Design review of a minibinder against a Ferrovum ribonuclease P protein

An aspartate lying beside an arginine on an otherwise largely hydrophobic sheet marked the site on the target, the ribonuclease P protein component from unclassified Ferrovum.

Target sequence: MANEKSFVGCDFNAVLARRCGKRGKLFRLFALPNGLDYGRFGQTVAKKICPKAVSRNYMKRVTRQLFRKHASDLMGLDVVLMHQTPFTSFTYNDVALEFEYLVKAIQSCRDLSSI

Starting binder: SDEERIDRTLEAFEDAADDEDALRERVARYELVYESDEVITVVEPLESGDRLAVFVLRDADGDWFVLPLGPVPPSYDVARYARALAAFMAAINQ

This is the structural model for those sequences.
């Protein structure tokens, strides 16, 4: 029996995900165009990274506020933020600067022609 | 109001997301549009005629989290977008 060659072609969303993911010290940020005129923001903090619920909630509150601050730059995108590192060794300014950097970096996801 | 309903619904899902049994009970209260290993999507009608679509996503560790939502118009194909989002999550979880 010969190996079957699959013609289920490129998974466009998988390719898009690889191109629209950006990483810093604190976060991985991913974006997917949603076809709407507003942005949506989801986030996760693994318990193994941050075992205390109070700390996870604090981190989520900070990043939710940063998303709102940058809402105009994130219009039309579903944004997924994955926390990699707790905030314990970082100032608010450090967190805000990385968030801003990643927001700018993911804009390339909107213009695939500029690859 | 639709704003109050959206806020209550979002808070309810965020509160439930840490416990899969609680999440499953919450999901069961709504019309299920899509379910996979990566994404659960439910909808709720709004007074405006739009629908509130709630997407619950699964990370690489198997933990669920909410993609907070606003309304989508009736013409928005929620199931098609949910399938795209599921493929997207599967790719980023690798």
């Amino acid at each position: 029996m010969a190996n079957e060659k699959s013609f289920v072609g490129c998974d466009f969303n998988a390719v898009l995900a690889r191109r629209c993911g950006k990483r810093g010290k604190l976060f991985r940020l991913f974006a997917l165009p949603n076809g709407l005129d507003y942005g949506r923001f989801g986030q996760t903090v693994a318990k193994k990274i941050c075992p205390k619920a109070v700390s996870r909630n604090y981190m989520k509150r900070v990043t939710r506020q940063l998303f709102r601050k940058h809402a105009s730059d994130l219009m039309g995108l579903d944004v997924v933020l994955m926390h990699q590192t707790p905030f314990t060794s970082f100032t608010y300014n450090d967190v805000a600067l990385e968030f801003e950097y990643l927001v700018k970096a993911i804009q390339s996801c909107r213009d695939l022609s500029s690859i | 109001s639709d704003e109050e309903r959206i806020d209550r619904t979002l808070e309810a899902f965020e509160d439930a997301a840490d416990d899969e049994d609680a999440l499953r009970e919450r999901v069961a209260r709504y019309e299920l549009v899509y379910e996979s290993d990566e994404v659960i999507t439910v909808v709720e009608p709004l007074e405006s005629g739009d629908r509130l679509a709630v997407f619950v996503l699964r990370d690489a560790d198997g933990d669920w989290f909410v993609l907070p939502l606003g309304p989508v118009p009736p013409s928005y194909d929620v199931a098609r977008y949910a399938r795209a989002l599921a493929a997207f999550m599967a790719a980023i979880n690798q």

That aspartate, target D78, initially hydrogen-bonded to binder Y81, while the arginine, target R40, lay against binder F55, L67 and L69. The binder engaged through its third and fourth strands, the adjoining loops and its third helix. Each candidate made substitutions in the current lead, the best binder up to that point. All structures and outcomes came from computational prediction, and none from an assay.

1. L69Y/Y81R changed a loop leucine resting on target R40 and a third-helix tyrosine touching target L32, N34 and D78. When it came to this pair, predicted binding got better, and the candidate became the current lead. Y69 lay against target L36 and R40 and hydrogen-bonded to D78. R81 formed a salt bridge with target D78 and hydrogen bonds to the backbone of L32 and P33, although binder G70 lost its backbone bond to target Y38. Better pairing with the aspartate probably helped, but neither substitution was tested alone.

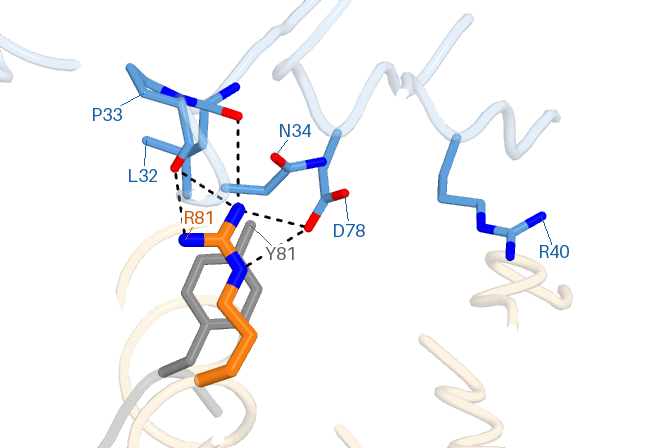
Y81R beside target L32, P33, N34, R40 and D78, with the old side chain gray, the new one orange and target residues blue. Dashes in these pictures mark polar contacts in a single prediction; the discussion ignores those that don't recur across predictions.

2. G70F/R80W replaced a loop glycine that grazed target Y38 and R40 and a third-helix arginine with no lasting contact. The computed result was much weaker binding. F70 met target Y38 through packing and a backbone hydrogen bond, while W80 stayed clear. These contacts did not explain the loss, though the loop may have needed glycine's flexibility.

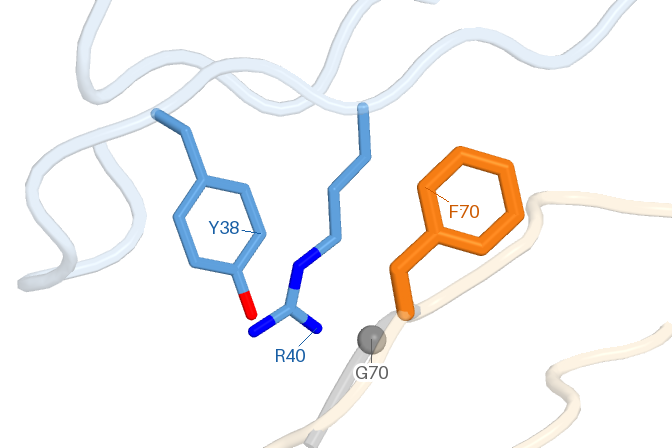
G70F with target Y38 and R40.

3. L67M/M89E altered a loop leucine nestled against target R40, F41 and D78 and a third-helix methionine that brushed target M82. Predicted binding afterward was far weaker, and the binder could not be placed reliably. Either losing leucine's branched shape or adding a charge near hydrophobic surface could have been responsible.

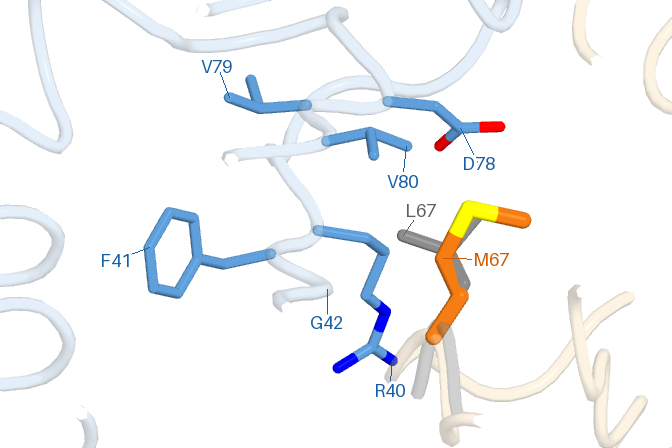
L67M laid onto the earlier pose, near target R40, F41, D78 and V80.

4. D59S/N93G changed a third-strand aspartate hydrogen-bonded to target T44 and a third-helix asparagine at the edge of target M82. Here, modelled binding stayed about where it was, and the current lead was kept. S59 only grazed target T44 and G93 made no steady contact, suggesting that the hydrogen bond was dispensable.

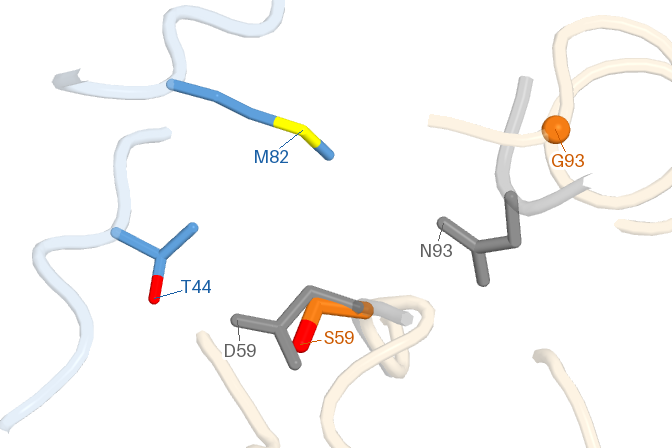
D59S and N93G with target T44 and M82.

5. R83H replaced a third-helix arginine in faint contact with target K5. Binding was computed to be essentially unaltered. H83 had no steady partner, so this position appeared peripheral.

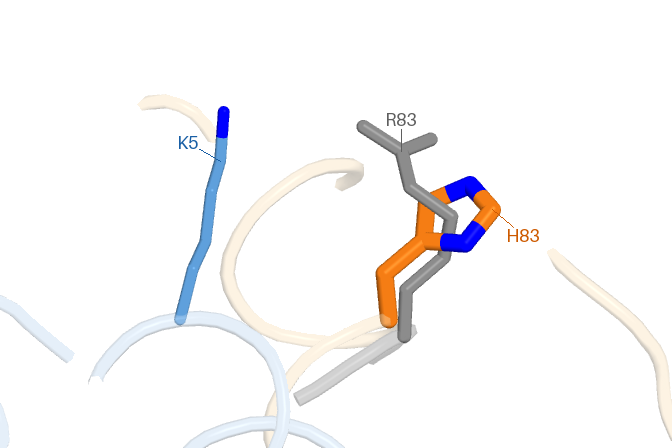
R83H with target K5.

6. F88R replaced the third-helix phenylalanine seated among target L16, C20, F30, A31 and L32. Binding after this substitution was predicted to be much weaker. No dependable complex emerged, probably because this nonpolar patch offered nothing to compensate for burying a charge.

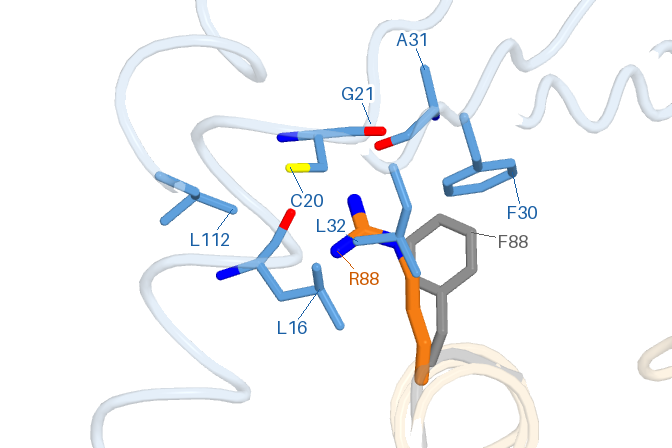
F88R laid onto the earlier pose, among target L16, C20, F30, A31 and L32.

7. F88M exchanged the same ring, on the same patch, for a flexible nonpolar chain. With methionine, predicted binding remained about level. M88 kept target F30 and L32 and reached V80, while giving up L16, C20 and A31. Hydrophobic coverage evidently mattered more than aromaticity.

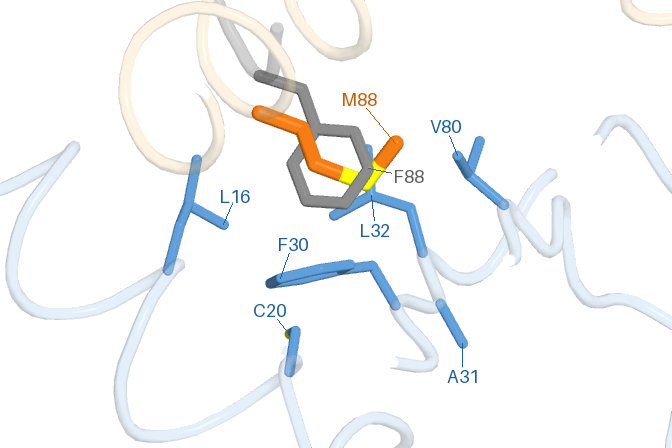
F88M with target L16, C20, F30, A31, L32 and V80.

8. F65W enlarged the fourth-strand phenylalanine lying across target G42, Q43, T44 and V80. The calculation gave far weaker binding, with no trustworthy placement of the binder. The shallow space over the target glycine may have fitted a single ring more readily than an indole.

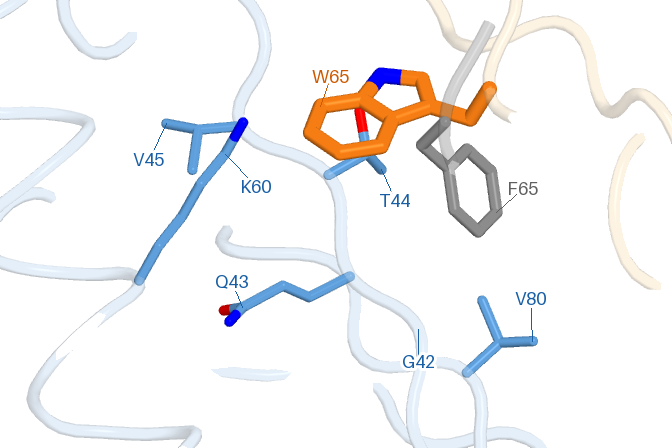
F65W with target G42, Q43, T44 and V80.

9. F65V/Q94F shrank that phenylalanine and replaced the terminal glutamine, which skimmed target N13. Modelled binding afterward was much weaker. V65 retained target Q43 and T44 but lost G42 and V80, while F94 reached target F30 and M82. Binder E14 gained a salt bridge to target R64, and binder D59 and Y76 each lost an interaction. Valine plausibly underfilled the site, although F94 could have shared the blame.

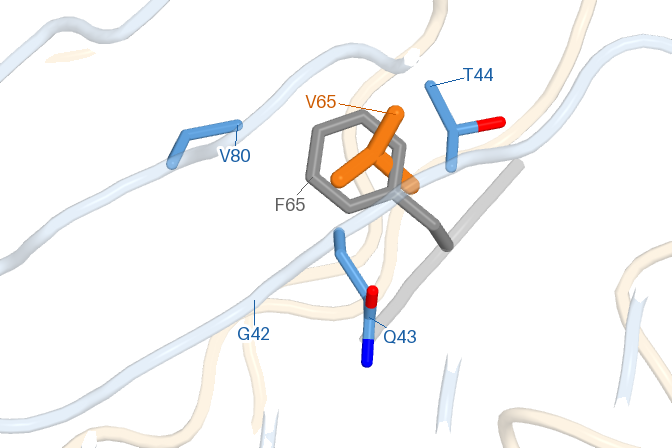
F65V with target G42, Q43, T44 and V80.

10. Y69W/F88D changed the loop tyrosine bonded to target D78 and the phenylalanine on the patch around target F30 and L32. For this pair, predicted binding got far worse, and no reliable arrangement was found. A charge at binder position 88 was again a likely cause, though losing the tyrosine hydroxyl may have contributed.

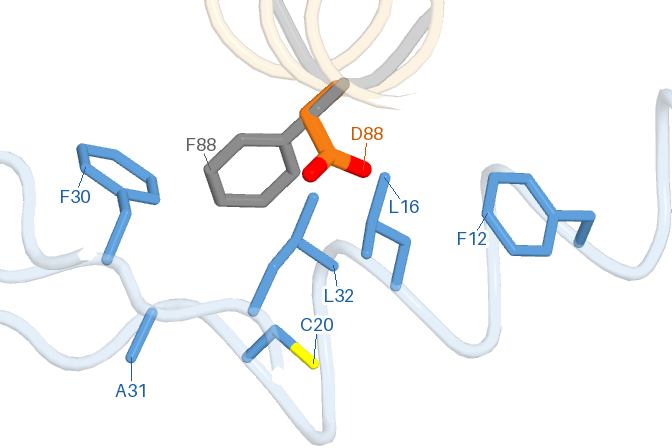
F88D laid onto the earlier pose, near target L16, C20, F30, A31 and L32.

11. A84P replaced a third-helix alanine lightly touching target L32. Computed binding was much weaker. P84 kept that light touch and binder L85 gained target L32, but binder L67 lost target R40 and binder F88 lost target A31. Proline, which cannot donate a backbone hydrogen bond, probably distorted the helix.

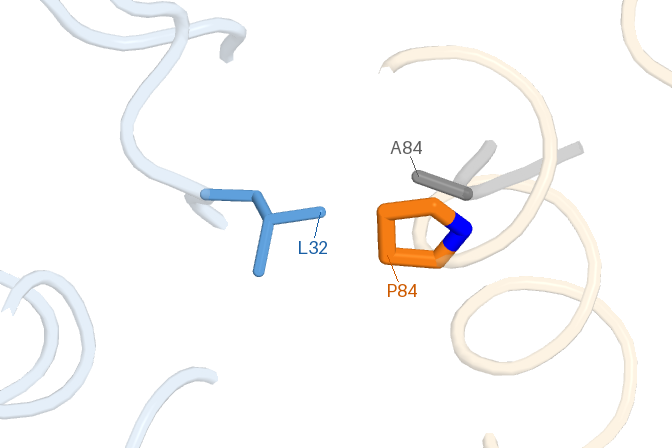
A84P with target L32.

12. A87F/Q94E changed a third-helix alanine and the terminal glutamine, both just reaching target N13. Binding afterward was predicted to be about the same. Neither new side chain held a contact, suggesting that both lay outside the main interface. Hydrogen bonds from binder G70 to target Y38 and binder Y76 to target R40 appeared without evident benefit.

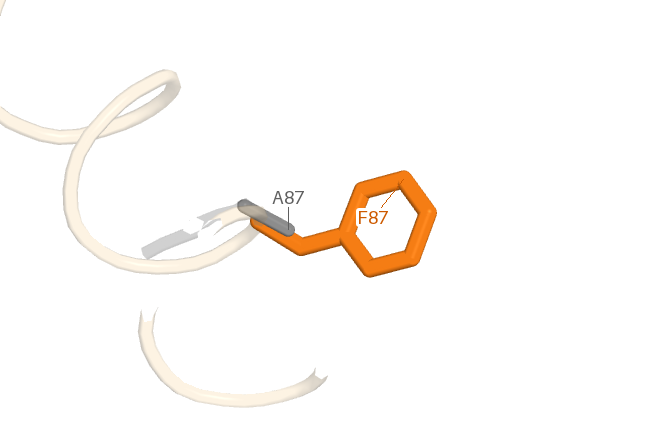
A87F, with no target residue close enough to draw.

13. P68S replaced a loop proline that only skimmed target R40, F41 and G42 in the current lead. When it came to P68S, predicted binding improved, and this candidate became the current lead. S68 formed a backbone-to-backbone hydrogen bond with target F41. Serine has the amide hydrogen that proline lacks, which likely let the loop pair with the target strand.

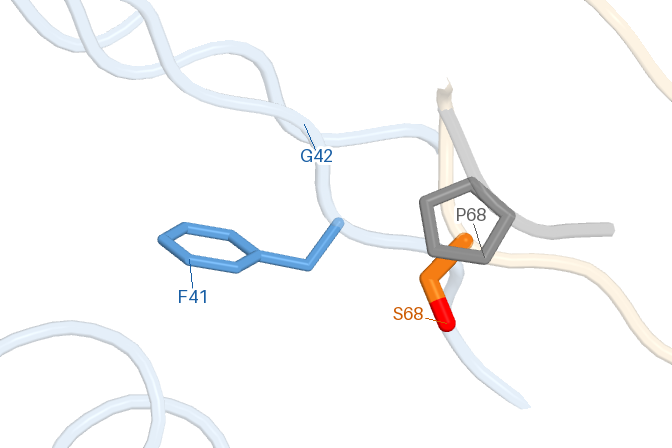
P68S with target F41 and G42.

14. E11D/F88L changed a first-helix glutamate with no steady contact and the phenylalanine then touching target C20, F30, A31 and L32. Computed binding was roughly unaltered, so neither was carried forward. D11 stayed uninvolved, and L88, like methionine earlier, retained target F30 and L32, which seemed sufficient.

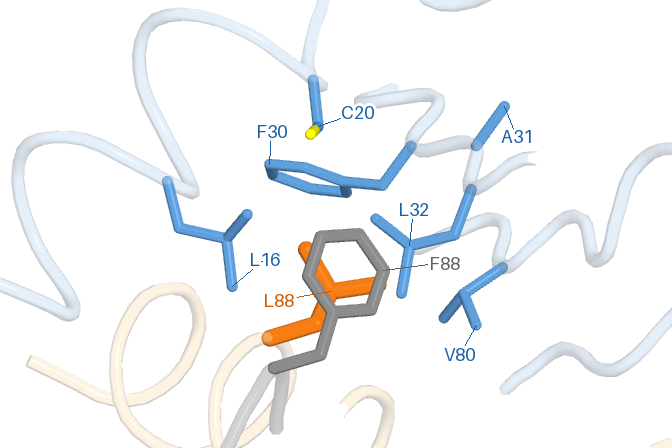
F88L with target L16, C20, F30, A31, L32 and V80.

15. R81Y/F88Y reverted the arginine paired with target D78 and added a hydroxyl to the ring on the nonpolar patch. Binding after both was predicted to be weaker. Y81 traded the salt bridge for a hydrogen bond. Y88 bonded to the backbone of target A31 and touched L16 and A17, but left C20 and F30. Either the missing charge pair or the altered packing could have accounted for the decline.

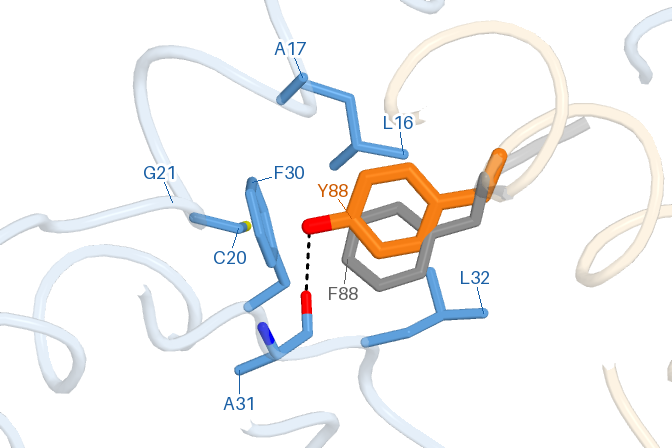
F88Y with target L16, A17, C20, F30, A31 and L32.

16. P71R replaced a loop proline whose backbone hydrogen-bonded to target Y38. With arginine there, modelled binding stayed about where it was. R71 preserved the bond, presumably because it required no particular side chain, although binder V72 slipped off target L36.

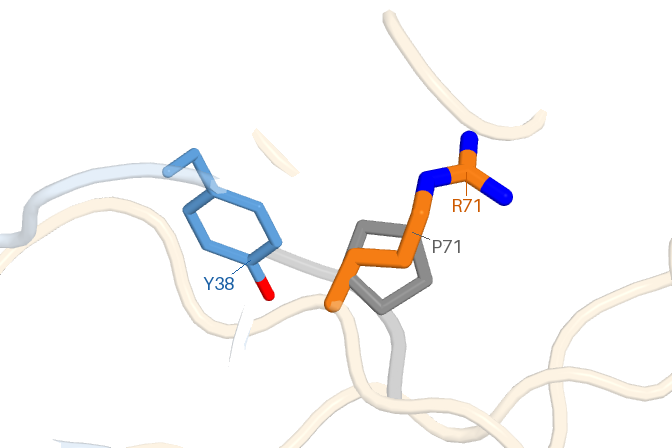
P71R with target Y38.

17. P71D put a negative charge in place of the same proline beside target Y38. The computed outcome was essentially unchanged binding. D71 also kept the backbone bond, and tolerance of both charges suggested that the side chain mattered little.

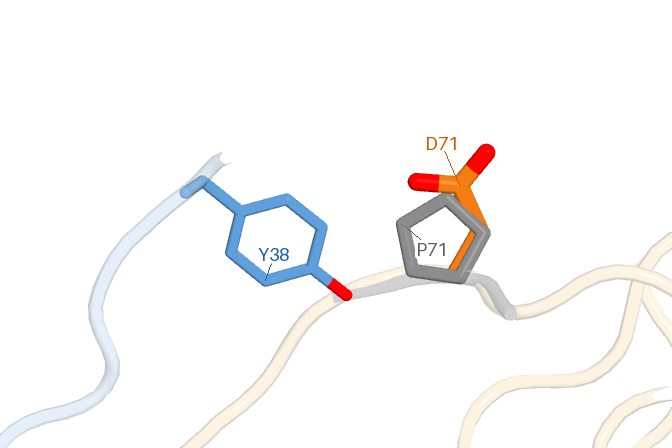
P71D with target Y38.

18. F65W/L85F enlarged both the phenylalanine over target G42, Q43, T44 and V80 and a third-helix leucine that brushed target L32 and D78. Predicted binding afterward was far weaker. The binder shifted, with W65 on target T44, V45, A46 and M82, and F85 on target F30, L32 and V80. Binder F55 and L67 lost target R40, although binder Y69 gained it. The added bulk probably displaced the binder, consistent with F65W alone.

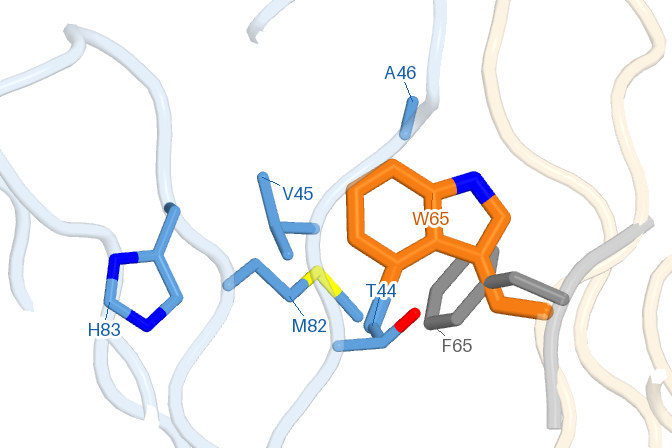
F65W with the old binder laid onto the new pose, near target T44, V45, A46 and M82.

The best design overall was candidate 13, which carried P68S/L69Y/Y81R and was predicted to bind better than the start, with a confidently modelled interface.

Final binder: SDEERIDRTLEAFEDAADDEDALRERVARYELVYESDEVITVVEPLESGDRLAVFVLRDADGDWFVLSYGPVPPSYDVARRARALAAFMAAINQ

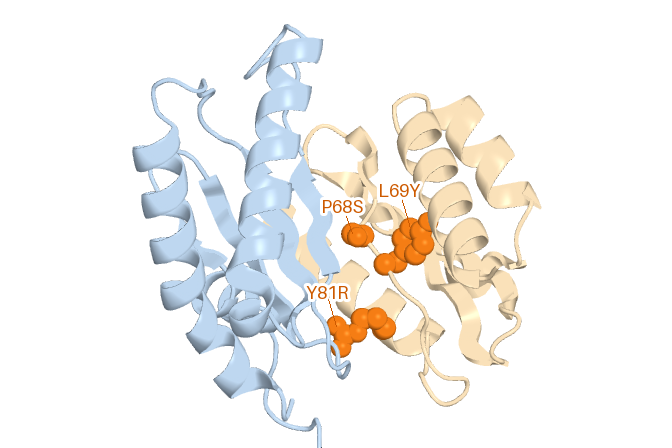
The final complex, with the target pale blue, the binder pale orange and side chains that differ from the start as orange spheres.

The predictions favored hydrophobic anchors supported by specific polar pairings. Binder position 65 did best as phenylalanine over target G42 and V80. Position 88 needed a sizeable nonpolar side chain against target F30 and L32, with phenylalanine, methionine and leucine faring alike. Binder L67 on target R40, F41 and D78 and binder I92 on target F30 and M82 extended the packing, though the first was never varied alone and the second never at all.

Among polar features, the predictions favored a free backbone amide at binder position 68, as in serine, facing target F41, and R81 paired with target D78. R81 arrived together with Y69, so their credit remained shared, although Y69 was not among the final design's steady contacts. Binder positions 59, 71, 83, 87 and 93 tolerated the substitutions tried. The models argued against charge at binder position 88, tryptophan at 65 and proline within the third helix, and, less certainly because they came in pairs, against F65V, F88Y and a bulky replacement for G70.